Student: The target is an Sfi1 spindle body domain-containing protein from Dendrothele bispora: MELRPVYKVNYLRARARWDRWQEELILVKKEMEWRITWFEHAHEVWTKRSKLEDMSEGAKVYAKLQAQKWGMFATRSRRAFGQYLGNAKLRR

The starting design is a 71-residue minibinder: SELEALVNAFRQAIDIIKEQIEAQGNTAEAVQRAYKNLQKGLKKVARTGKMKDIRKLMRGIFDLREYLAAQ

Folding the sequences together gives this model.
């Protein structure tokens, strides 16, 4: 039995809203992945700086502390969001 | 539901931020206020499910986390 015209219009409107919400969520997930990748990049940069032979002891200690901070936040961000975002999107 | 999964992920992220604030011994009013705003944002996302609230909370979580990492 066919639905009355009012029910069909309401169904299509609800589906359109849900489709837009889903599309916007994909963009949110991509932004989350990009932000986590940035933390990982910062970790790598400071790790490399901590190994430069020309740096003073104080500068090496500072670089190691920075690498530890960025690495910890990258790891914690993946722990919080990794399951939600899925492993395939984080492979890079 | 997708919203429930998202709210749970945000809650975990905010709990981790609290751990970092405590580990740093950070008592700055701006940091404490930012953390309280994240908790308010979590409640709003859970209540409304609106994409504008989701984006605001997501960006706020990463902004505060980035700020704490730079300290």
């Amino acid at each position: 039995m066919e639905l009355r015209p009012v029910y069909k219009v309401n169904y299509l409107r609800a589906r359109a809203r849900w489709d837009r919400w889903q599309e916007e969520l994909i963009l949110v997930k991509k932004e989350m992945e990009w932000r986590i990748t940035w933390f990982e990049h910062a970790h790598e940069v400071w790790t490399k700086r901590s190994k430069l032979e020309d740096m003073s002891e104080g500068a090496k200690v500072y670089a190691k502390l920075q690498a530890q901070k960025w690495g910890m936040f990258a790891t914690r961000s993946r722990r919080a969001f990794g399951q939600y975002l899925g492993n395939a999107k984080l492979r890079r | 539901s997708e919203l429930e999964a998202l709210v749970n992920a945000f809650r975990q992220a905010i709990d981790i931020i609290k751990e970092q604030i405590e580990a740093q011994g950070n008592t700055a009013e701006a940091v404490q206020r930012a953390y309280k705003n994240l908790q308010k944002g979590l409640k709003k996302v859970a209540r409304t499910g609106k994409m504008k609230d989701i984006r605001k909370l997501m960006r706020g979580i990463f902004d505060l986390r980035e700020y704490l990492a730079a300290q």

Where do they meet?

Tutor: The binder's first and third helices lie against a helical target surface rich in aromatic residues, including Trp21, Phe39, Trp70, Phe73, Phe81 and Tyr84, with charged Glu24, Glu31, Arg35 and Arg76 alongside. All structures and binding effects here are computed, not measured.

Student: With that design as the reference, what does Lys50Asp do? Binder Lys50 sits in a loop and has no steady target contact.

Tutor: It gives a far poorer predicted binder, with no reliable placement on the target. Contacts don't explain this, though reversing the charge might disturb the loop, where Gly49 hydrogen-bonds to target Trp21.

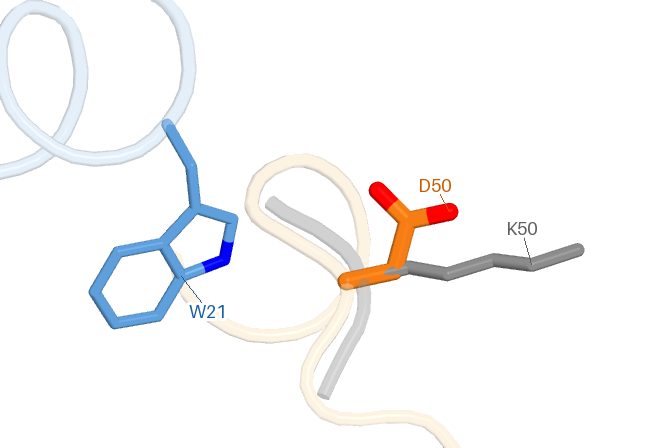
Lys50Asp overlaid on the reference pose near Trp21, with the old side chain gray, the new one orange and target residues blue. Throughout, dashed lines are the polar contacts of just the one model drawn; the text counts only contacts that most of the models share.

Student: What about Ala9Phe? In the first helix, Ala9 rests against target Phe81 and Tyr84.

Tutor: The modelled interface deteriorates sharply, and the binder's position becomes uncertain. There is probably no room for a ring where the methyl group sat.

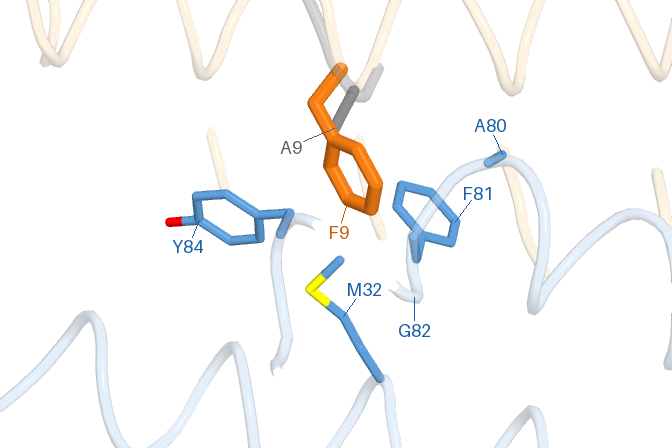
Ala9Phe overlaid on the reference pose, with target Ala80, Phe81 and Tyr84.

Student: In the third helix, Glu66 forms a salt bridge with target Arg35 and touches Phe39 and Trp70. And Glu66Ala?

Tutor: Predicted affinity is about the same. Alanine makes no lasting contact, so those interactions seem dispensable, perhaps because binder Asp63 also pairs with Arg35.

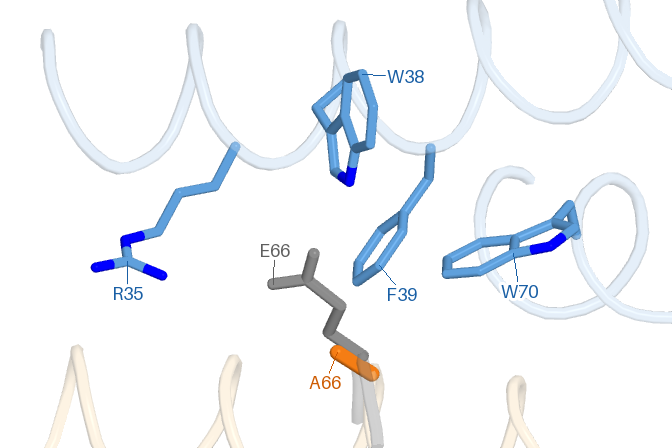
Glu66Ala with target Arg35, Phe39 and Trp70.

Student: Arg59Asn replaces a third-helix residue that leans on target Glu31 and forms a salt bridge with it.

Tutor: The modelled interface holds level. Asn59 hydrogen-bonds to target Arg35 while binder Arg55 picks up Glu31, which may compensate.

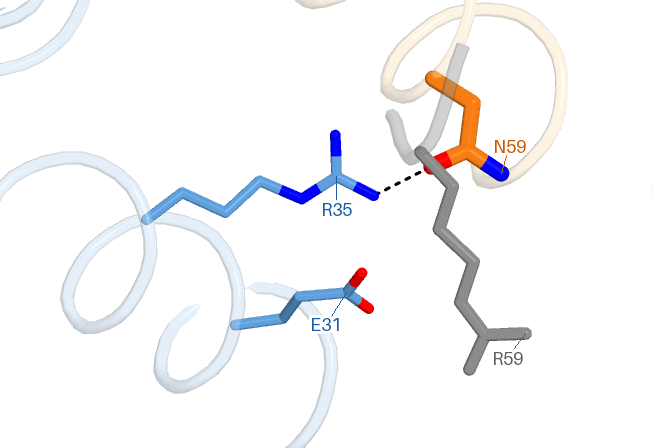
Arg59Asn with target Glu31 and Arg35.

Student: Phe62, on the same helix, nestles among target Met32, Arg35, Ile36, Phe39 and Phe81. How does Phe62Tyr fare?

Tutor: It is expected to reduce affinity greatly, and no dependable pose emerges. This largely nonpolar pocket probably lacks space or a partner for the added hydroxyl.

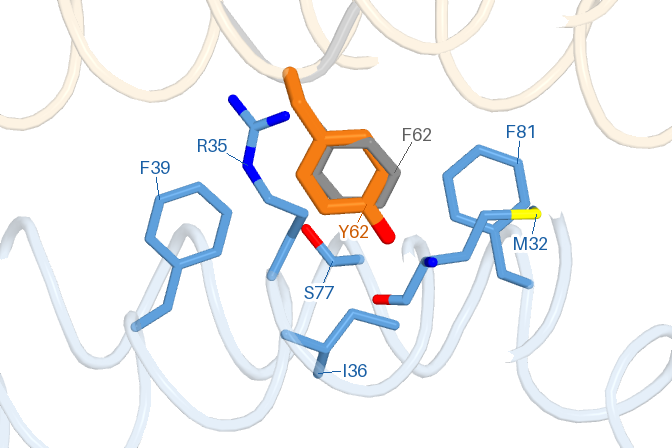
Phe62Tyr overlaid on the reference pose, with target Met32, Ile36, Phe39 and Phe81.

Student: Back at Ala9, against target Phe81 and Tyr84, what does Ala9Met do?

Tutor: This design is a much poorer predicted binder, without a settled pose. Even a flexible chain appears too big here.

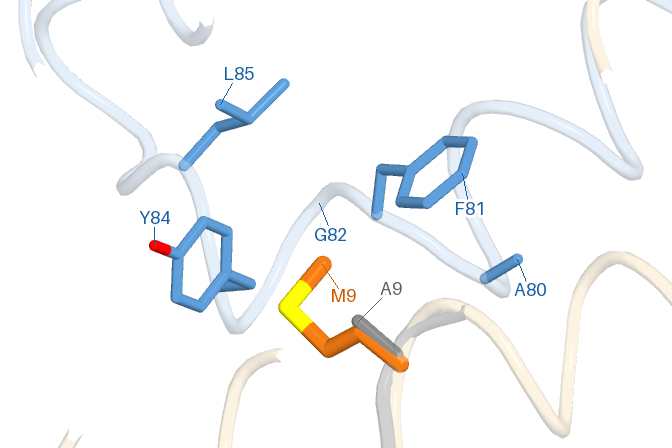
Ala9Met overlaid on the reference pose, with target Phe81, Tyr84 and Leu85.

Student: Met51, early in the third helix, touches target Trp21, Glu24 and Leu25. What follows from Met51Phe?

Tutor: The modelled interface deteriorates badly. The ring keeps Trp21 and Glu24 but trades Leu25 for Val28, which binder Arg55 stops touching. Flexible methionine may fit where a rigid ring cannot.

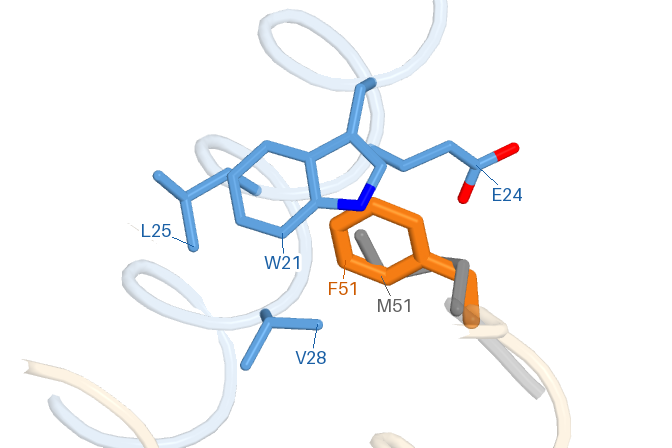
Met51Phe with target Trp21, Glu24, Leu25 and Val28.

Student: A turn along, Ile54 also lies against target Trp21. What about Ile54Thr?

Tutor: Expect a large reduction in affinity. Threonine loses Trp21 and only grazes Val28, presumably being too short and polar to cover the tryptophan.

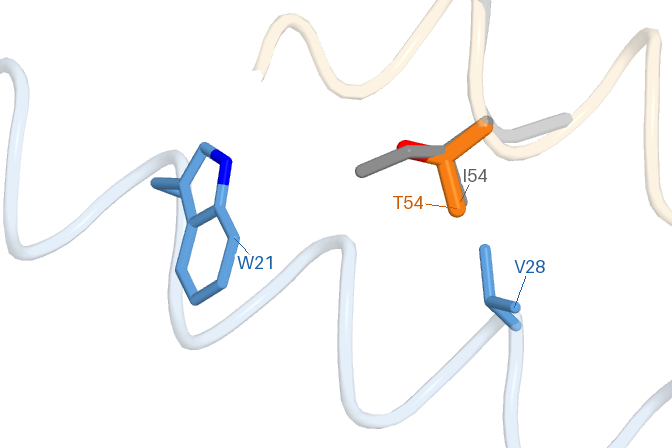
Ile54Thr with target Trp21 and Val28.

Student: And Phe62Ile, in the pocket lined by target Met32, Ile36, Phe39 and Phe81?

Tutor: It makes a far poorer predicted binder, with no trustworthy pose. Taken with tyrosine, this suggests the pocket needs phenylalanine's shape as well as its nonpolar character.

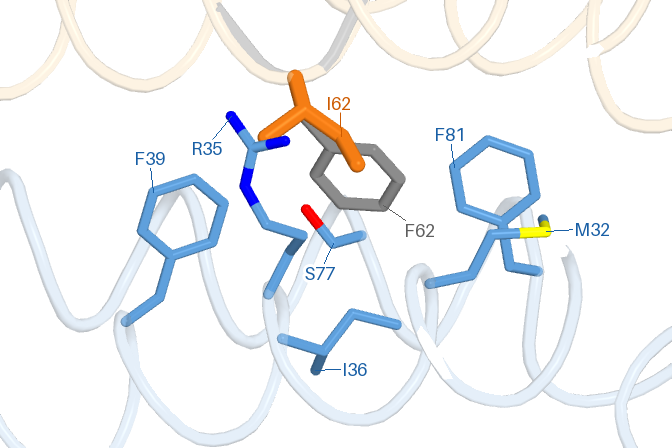
Phe62Ile overlaid on the reference pose, with target Met32, Ile36, Phe39 and Phe81.

Student: Arg55, in the third helix, forms a salt bridge with target Glu24 and touches Val28. What does Arg55Asp do?

Tutor: The swap is expected to reduce affinity steeply, and the binder cannot be placed reliably. A short acid near Glu24 probably turns attraction into repulsion.

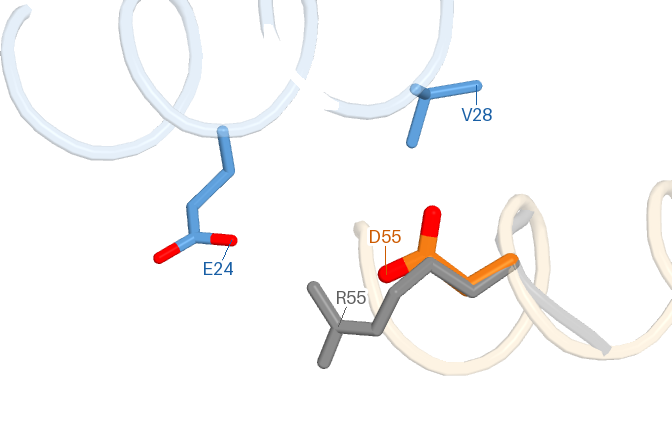
Arg55Asp overlaid on the reference pose, with target Glu24 and Val28.

Student: Asp63Met changes another third-helix charge, one paired with target Arg35.

Tutor: Predicted affinity hardly moves. Methionine finds no steady partner, so this bridge also looks optional, perhaps because binder Glu66 still pairs with Arg35.

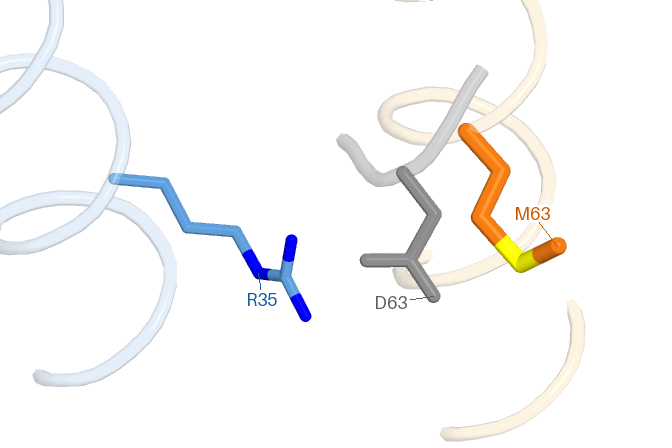
Asp63Met with target Arg35.

Student: What about Arg11Gln, in the first helix? Arg11 has no regular contact with the target.

Tutor: The design is a comparable predicted binder. Glutamine stays clear of the target too, which likely explains the tolerance.

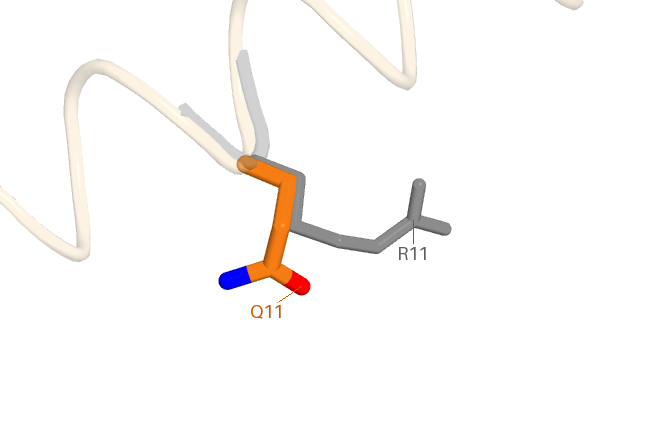
Arg11Gln, with no target residue close enough to draw.

Student: How about Ala9Ile, again facing target Phe81 and Tyr84?

Tutor: The modelled interface deteriorates severely, leaving no convincing pose. Aromatic, flexible and branched replacements all behave alike, so size is the likely problem.

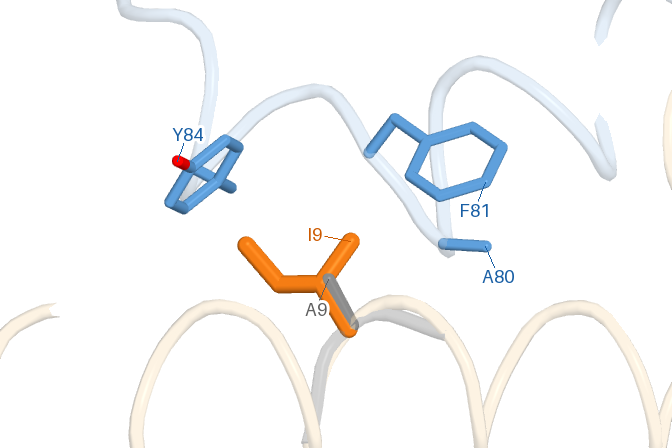
Ala9Ile overlaid on the reference pose, with target Ala80, Phe81 and Tyr84.

Student: Near the end of the third helix, Leu68 touches target Phe73. What does Leu68Ala do?

Tutor: It gives a better predicted binder and becomes the reference. Ala68 has no steady contact here, but binder Glu66 now reaches Phe73, and Gln20 shifts its packing from Phe73 to Arg76. Removing bulk may let the helix settle differently, though the contacts offer no clear explanation.

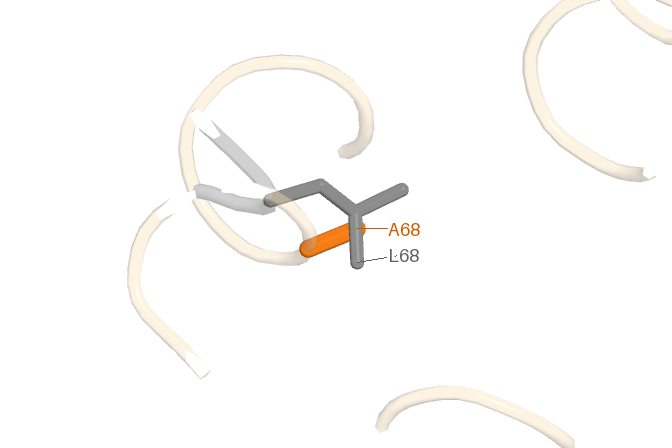
Leu68Ala, with the previous binder overlaid on the new pose and no target residue close enough to draw.

Student: In this reference, third-helix Arg65 hydrogen-bonds to target Ser77. What happens with Arg65Met?

Tutor: The modelled interface improves, so this design, carrying both swaps, is now the reference. Met65 lies against target Phe39 and Phe73, while binder Ile16 gains Phe73 and Glu19 forms a salt bridge with Arg76. An uncharged, flexible chain probably suits this aromatic patch better than arginine does.

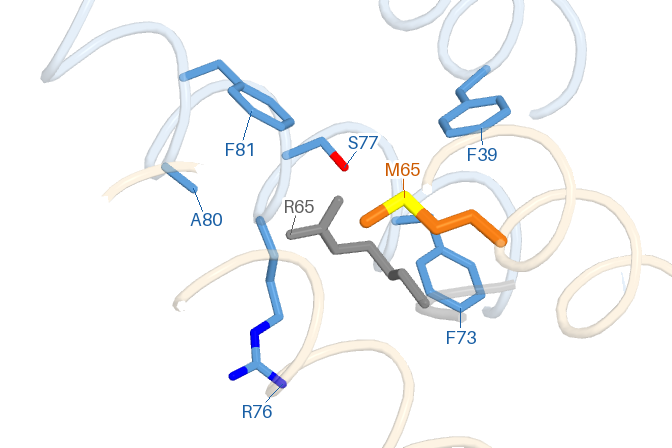
Arg65Met with target Phe39, Phe73 and Ser77.

Student: In the first helix, Gln20 now touches target Met72 and Phe73. And Gln20Leu?

Tutor: That is expected to reduce affinity substantially. Leucine keeps both partners, but binder Ile16 and Ala68 lose the contacts they had gained with Phe73, and Glu66 loses Trp70. Its branching may unsettle the neighbouring packing.

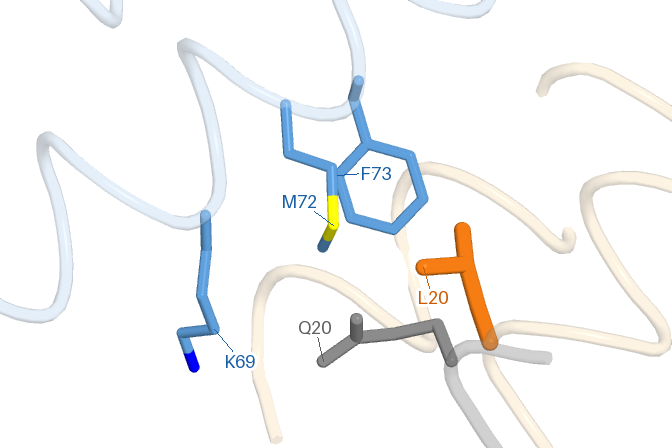
Gln20Leu with target Lys69, Met72 and Phe73.

Student: Next door, Glu19 has that salt bridge to target Arg76. What does Glu19Ala do?

Tutor: The modelled interface is about as good, and the reference stays. Alanine makes no steady contact, so the bridge probably contributes little.

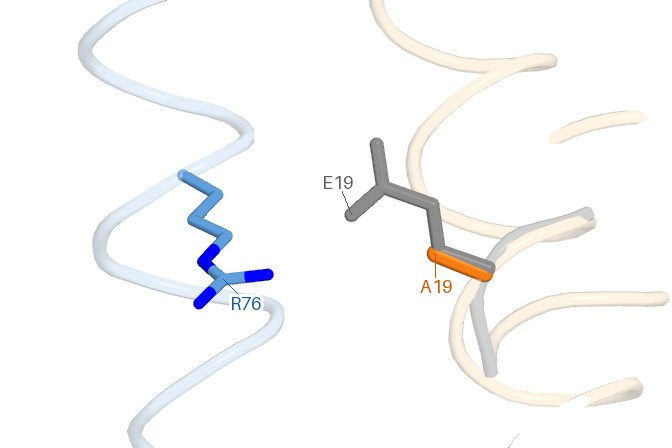
Glu19Ala with target Arg76.

Student: Which design comes out best overall?

Tutor: The one with Leu68Ala and Arg65Met, a far better predicted binder than the start, with a confidently modelled interface: SELEALVNAFRQAIDIIKEQIEAQGNTAEAVQRAYKNLQKGLKKVARTGKMKDIRKLMRGIFDLMEYAAAQ

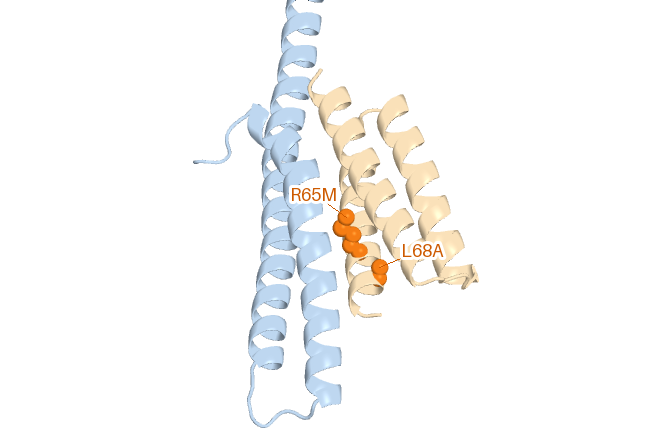
The final complex, with the target pale blue, the binder pale orange and the changed side chains as orange spheres.

Student: So what does this target want from a binder?

Tutor: The predictions favor closely fitted nonpolar side chains: Phe62 in the pocket between target Met32, Ile36, Phe39 and Phe81, small Ala9 against Phe81, and Met51 and Ile54 on Trp21. Around target Phe73, they favor methionine at binder position 65, alanine at 68 and glutamine over leucine at 20.

Among the binder's charged residues, they favor keeping Arg55 opposite target Glu24, and Lys50 in the loop. The salt bridges from Glu19, Arg59, Asp63 and Glu66 each appear expendable when changed singly. The changes to avoid, by these predictions, are bulk at 9, a hydroxyl or a branched chain at 62, a ring at 51, a small polar residue at 54, and aspartate at 50 or 55.